# Antibody Fv variants against an AsnC family transcriptional regulator

The target is an AsnC family transcriptional regulator from Celeribacter persicus.

Target sequence: MTQSTYIRRLERLRKTGIVKTIREEVDWRALGYAVEVSLRITLDKTEPRAFDEFIASAREVPEVISIGTFLGRVDARLLVIARNMADYQRIYRDKILTLPHMTDIEALMQVATIKDSQSVPL

Starting Fv, with each chain numbered sequentially: VH: DVQLQESGPGLVKPSQSLSLTCTVTGYSITKVFPWNWIRQFPGNKLEWMGYIVDEEVISYNPSLKSRISITRDTSKNQFFLQLNSVTTEDTATYYCAILRGSRDYWGQGTLVTVSA VL: DIVLTQSPTIMSVSPGEKVTLTCSASSSVRTSTLYWYQQKPGSSPKVWIYSTSNLASGVPARFSGSGSGTSYSLTISSMEAEDAASYFCLQLYNGISTFGGGTKLELK

All structures and binding outcomes here are computed predictions, not measurements.

## Heavy-chain p.Arg103Gln

Heavy-chain Arg103, in CDR-H3, forms a salt bridge with target Asp44 and a hydrogen bond to target Thr46. As for p.Arg103Gln, the binder is predicted to end up binding far worse than the starting design, which remains the lead. The variant cannot be placed reliably on the target. Glutamine is shorter and uncharged, so loss of the salt bridge is a likely cause.

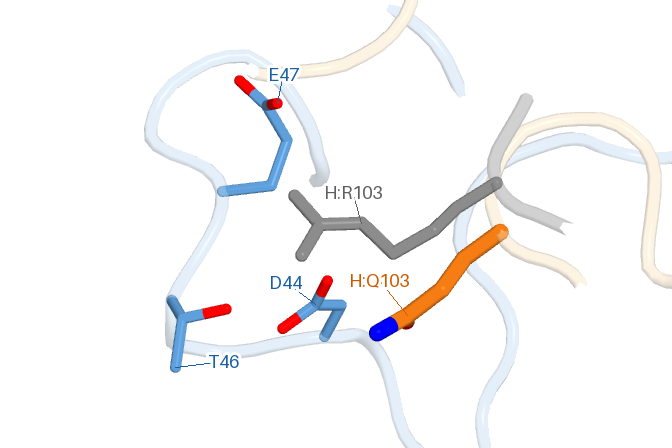
Heavy-chain p.Arg103Gln beside target Asp44, Thr46 and Glu47, with the old side chain gray, the new one orange and target residues blue. Throughout, dashed lines are the polar contacts of just the one model drawn; only those that persist from model to model count as bonds in the text.

## Heavy-chain p.Tyr51Phe

Heavy-chain Tyr51, in CDR-H2, only grazes target Arg93. Upon p.Tyr51Phe, the complex is expected to form far less readily, and the mutation is dropped. No dependable binding arrangement emerges. So faint a contact does not explain the loss, although the missing hydroxyl might support the Fv's own structure.

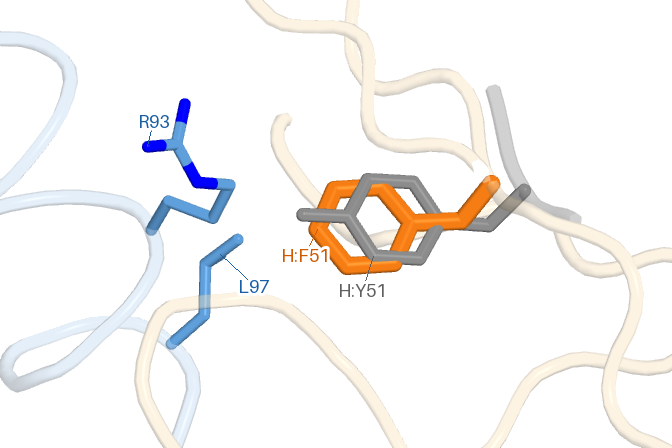
Heavy-chain p.Tyr51Phe with target Arg93 and Leu97.

## Light-chain p.Tyr50Phe

Light-chain Tyr50, a framework residue, lies against target Glu53 and His101 and hydrogen-bonds to both. Judged against the current lead, the p.Tyr50Phe variant's predicted hold is neither firmer nor looser, so tyrosine stays. The hydrogen bonds disappear, but the ring now rests on target Pro100, and light-chain Leu92 gains contact with target Asp94. The new packing may offset the lost bonds.

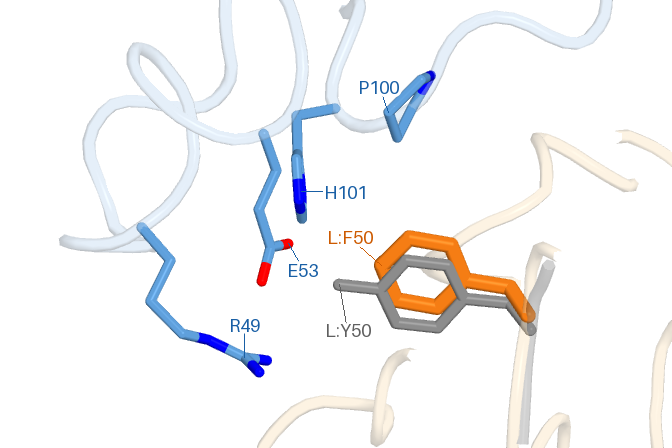
Light-chain p.Tyr50Phe with target Arg49, Glu53, Pro100 and His101.

## Heavy-chain p.Val32Met and p.Val57Phe with light-chain p.Leu92Ile

Heavy-chain Val32 (CDR-H1) touches target Ile105, heavy-chain Val57 (CDR-H2) touches target Arg93, and light-chain Leu92 (CDR-L3) touches target Thr98. With all three mutations, the binder ends up binding better in the prediction, and this variant becomes the current lead.

Heavy-chain Met32 lies against target Tyr92 and forms a backbone hydrogen bond with it. Heavy-chain Phe57 spreads across target Gln89, Tyr92 and Arg93, while light-chain Ile92 keeps the Thr98 contact. The larger side chains plausibly cover more of this target helix, but the gain cannot be assigned to any one mutation.

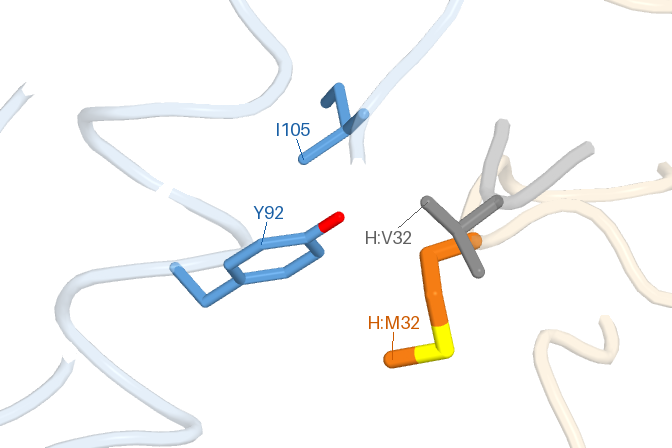
Heavy-chain p.Val32Met with target Tyr92 and Ile105.

## Heavy-chain p.Phe33Pro

Heavy-chain Phe33, in CDR-H1, lies along target Met102 and the strand from Thr103 to Ile105. Upon p.Phe33Pro, the modelled complex forms about as readily, and the lead is unchanged. Proline only brushes target Tyr92 and Leu97. Heavy-chain Met32 loses its hydrogen bond to Tyr92 and gains contact with target Ile105. This may partly compensate, but the contacts do not fully explain why the ring is dispensable.

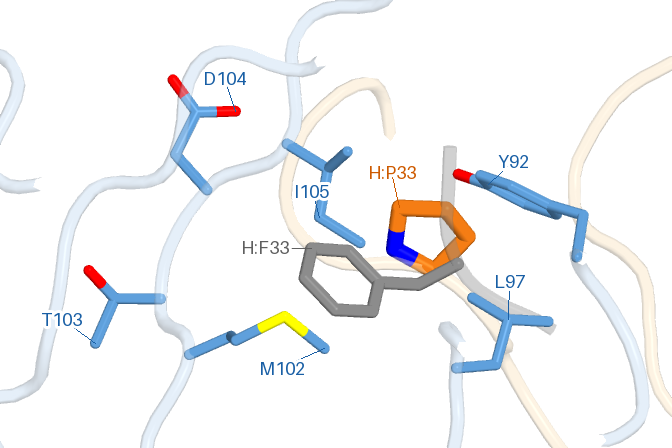
Heavy-chain p.Phe33Pro with target Tyr92, Leu97 and Met102 through Ile105.

## Light-chain p.Leu55Glu

Light-chain Leu55, in CDR-L2, forms a backbone hydrogen bond with target Arg49. Relative to the current lead, the p.Leu55Glu variant's computed hold is essentially unchanged, and leucine is kept. Glutamate makes no persistent target contact, despite a charge that complements arginine. The original bond therefore appears to contribute little.

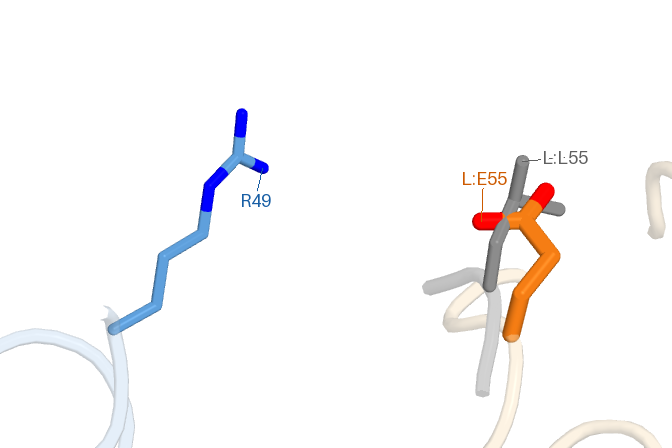
Light-chain p.Leu55Glu with target Arg49.

## Heavy-chain p.Ser102Leu

Heavy-chain Ser102, in CDR-H3, hydrogen-bonds to target His101. As for p.Ser102Leu, the binder is expected to end up binding worse, and the lead stands. Leucine contacts target Glu47 instead, and heavy-chain Arg100 loses its hydrogen bond to the backbone of target Met102. A small hydroxyl-bearing residue probably suits this loop better than a bulky one whose side chain cannot hydrogen-bond.

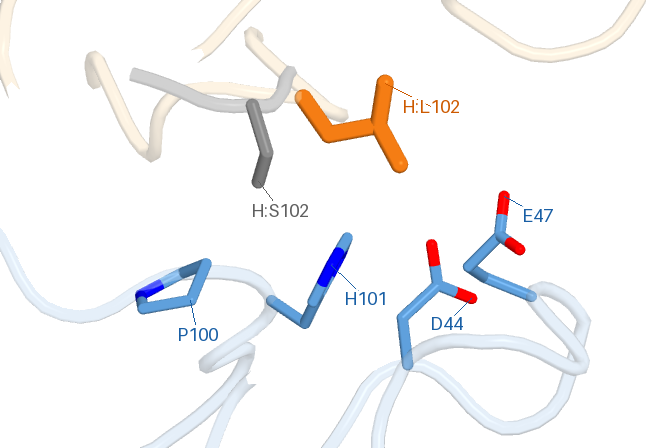
Heavy-chain p.Ser102Leu with target Asp44, Glu47, Pro100 and His101.

## Light-chain p.Leu55Gln

Light-chain Leu55, with its backbone hydrogen bond to target Arg49, is now replaced by a neutral polar residue. Upon p.Leu55Gln, the complex is predicted to form as readily as before, so the lead is retained. Glutamine preserves the bond, as is reasonable for a main-chain interaction. Together with the glutamate variant, this suggests that the side chain matters little here.

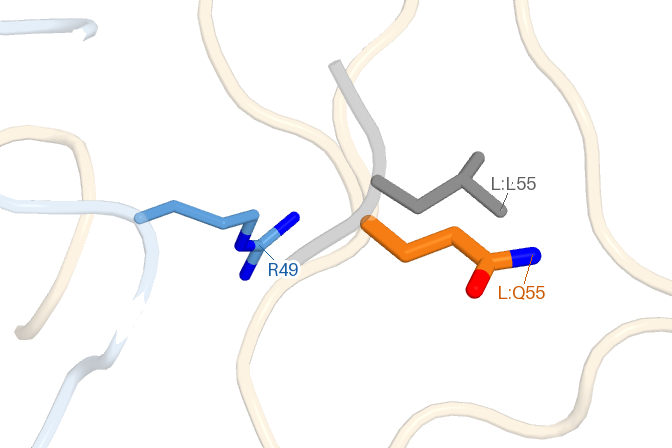
Light-chain p.Leu55Gln with target Arg49.

## Light-chain p.Tyr35Phe

Light-chain Tyr35, in CDR-L1, makes marginal contact with target Thr98. Judged against the current lead, the p.Tyr35Phe variant's modelled hold is no firmer or looser, and the mutation is not adopted. Phenylalanine has no lasting target contact. Heavy-chain Met32 gains contact with target Ile105, while heavy-chain Arg100 loses its bond to the target Met102 backbone. Neither that bond nor the tyrosine hydroxyl seems essential.

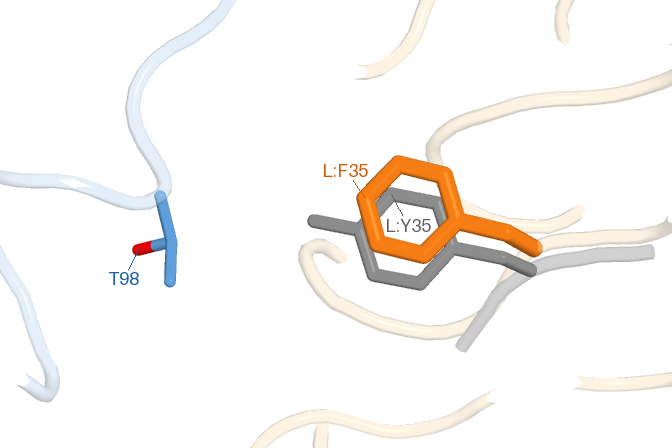
Light-chain p.Tyr35Phe with target Thr98.

## Heavy-chain p.Pro34Ala

Heavy-chain Pro34, in CDR-H1, rests against target Leu97. With p.Pro34Ala, the binder ends up with better predicted binding, and the variant becomes the current lead. Alanine only skims Leu97, while light-chain Tyr50 gains contact with target Pro100. The local contacts do not explain the improvement. Removing proline's backbone constraint may let the loop settle more favorably.

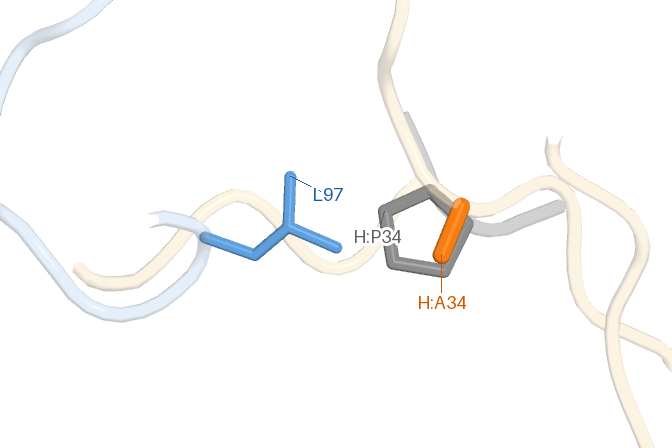
Heavy-chain p.Pro34Ala with target Leu97.

## Heavy-chain p.Phe33Gln and p.Ser102Met with light-chain p.Tyr50Val

Heavy-chain Phe33 covers target Met102 through Ile105. Heavy-chain Ser102 touches target Pro100 and hydrogen-bonds to His101, including its backbone. Light-chain Tyr50 also touches Pro100 and hydrogen-bonds to target Glu53 and His101. Upon these three mutations, the complex is computed to form far less readily, and none is carried forward.

The model finds no reliable placement for this variant. Removing two aromatic rings and the hydroxyls that engage target His101 may be too much at once. The earlier leucine result makes heavy-chain position 102 a suspect, but the individual effects are not separated.

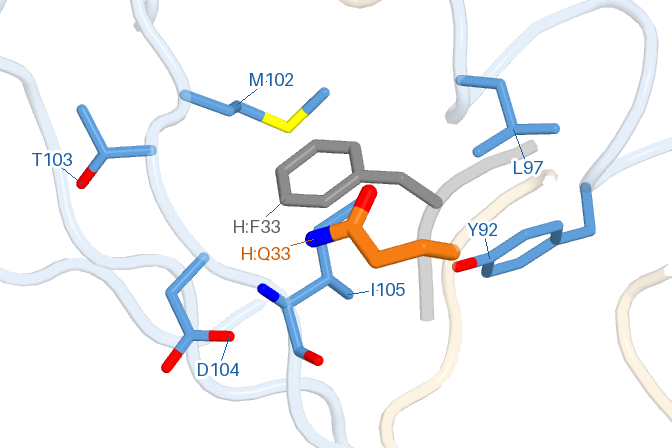
Heavy-chain p.Phe33Gln with target Tyr92, Leu97 and Met102 through Ile105.

## Light-chain p.Gly95Met

Light-chain Gly95, in CDR-L3, forms a backbone hydrogen bond with target Asp94. Judged against the current lead, the p.Gly95Met variant's predicted hold is firmer, and it becomes the new lead. Methionine keeps that bond and lies across target Gln89, Arg90 and Arg93, although heavy-chain Arg100 loses its bond to the target Met102 backbone. The flexible, uncharged side chain probably fills vacant space along the aliphatic stems of these helix residues.

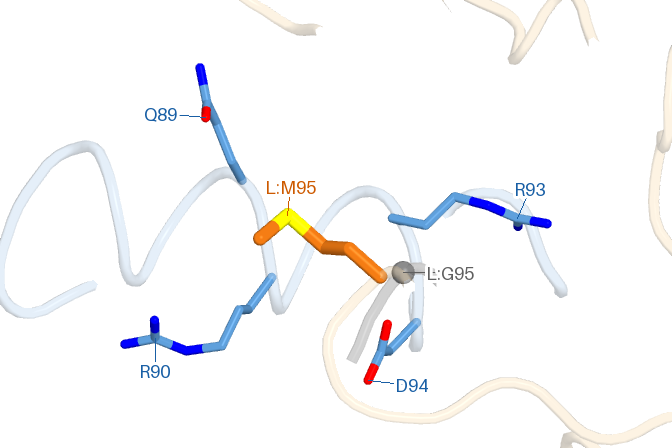
Light-chain p.Gly95Met with target Gln89, Arg90, Arg93 and Asp94.

## Light-chain p.Met95Arg

Light-chain Met95 now contacts target Gln89, Arg90 and Arg93 and retains the backbone bond with Asp94. As for p.Met95Arg, the binder is predicted to end up binding far worse, so methionine stays. The variant has no well-defined position on the target. Arginine would bring positive charge next to target Arg90 and Arg93, making repulsion a likely cause.

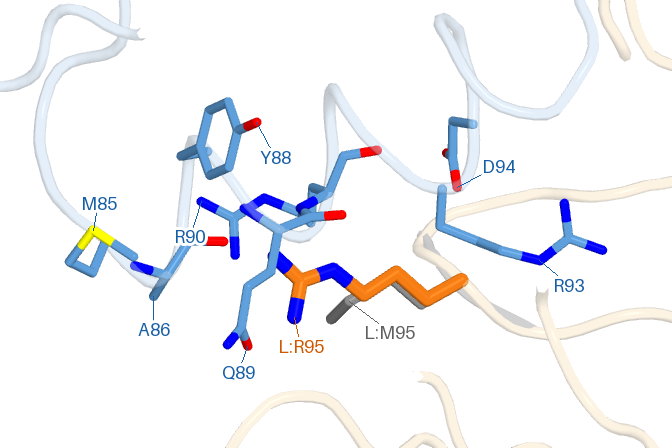
Light-chain p.Met95Arg, superimposed on the earlier design's pose, with target Met85, Ala86, Tyr88, Gln89, Arg90, Arg93 and Asp94.

## Light-chain p.Tyr35Phe in the Met95 background

Light-chain Tyr35 still makes only slight contact with target Thr98 in the current lead. Upon p.Tyr35Phe, the complex is expected to form about as readily, and tyrosine is kept. This time the phenylalanine ring sits against Thr98, without evident benefit. The hydroxyl appears unimportant in both backgrounds.

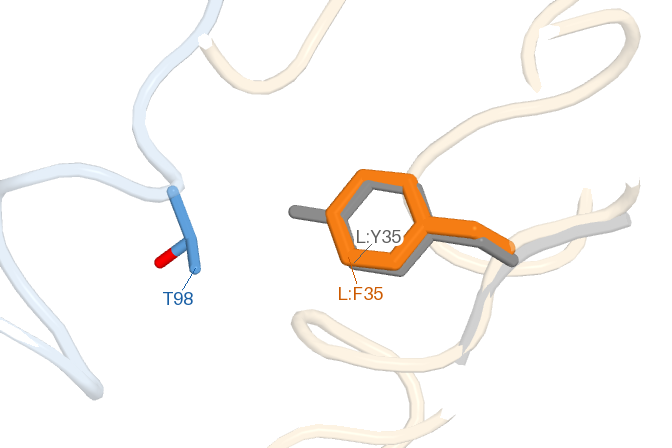
Light-chain p.Tyr35Phe with target Thr98.

## Final design

The best design carries heavy-chain p.Val32Met, p.Pro34Ala and p.Val57Phe, with light-chain p.Leu92Ile and p.Gly95Met. It is predicted to bind far better than the starting Fv, and its interface is modelled with confidence.

Final sequence: VH: DVQLQESGPGLVKPSQSLSLTCTVTGYSITKMFAWNWIRQFPGNKLEWMGYIVDEEFISYNPSLKSRISITRDTSKNQFFLQLNSVTTEDTATYYCAILRGSRDYWGQGTLVTVSA VL: DIVLTQSPTIMSVSPGEKVTLTCSASSSVRTSTLYWYQQKPGSSPKVWIYSTSNLASGVPARFSGSGSGTSYSLTISSMEAEDAASYFCLQIYNMISTFGGGTKLELK

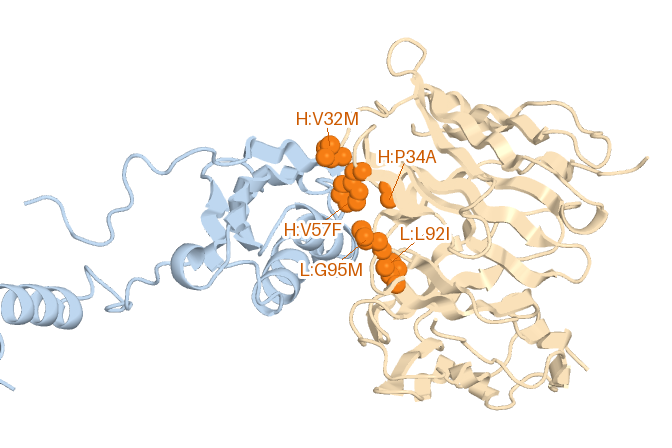
The final complex, with the target pale blue, the binder pale orange and side chains that differ from the start as orange spheres.

## What the predictions favor against this target

The predictions favor broad, uncharged coverage of the target helix from Gln89 to Asp94. Light-chain Met95 is the clearest example. Heavy-chain Met32 and Phe57 and light-chain Ile92 also meet this helix, though they are supported only as a group. Alanine is preferred to proline at heavy-chain 34, where it ends up against target Arg93.

Polar contacts appear to matter at specific sites. The predictions favor arginine at heavy-chain 103, which pairs with target Asp44 in the starting complex but has no such contact in the final one, and a small hydrogen-bonding serine at heavy-chain 102 beside target His101. Heavy-chain 51 favors tyrosine over phenylalanine, for unclear reasons.

Heavy-chain Phe33 and Lys31 line the target strand around Asp104, the lysine through a salt bridge, although proline is tolerated at position 33. Light-chain 35 and 50 accept either tyrosine or phenylalanine, and light-chain 55 accepts both polar replacements tried.

The predictions argue against positive charge at light-chain 95, bulky hydrophobic residues at heavy-chain 102, and stripping several contacts around target Pro100 to Ile105 at once.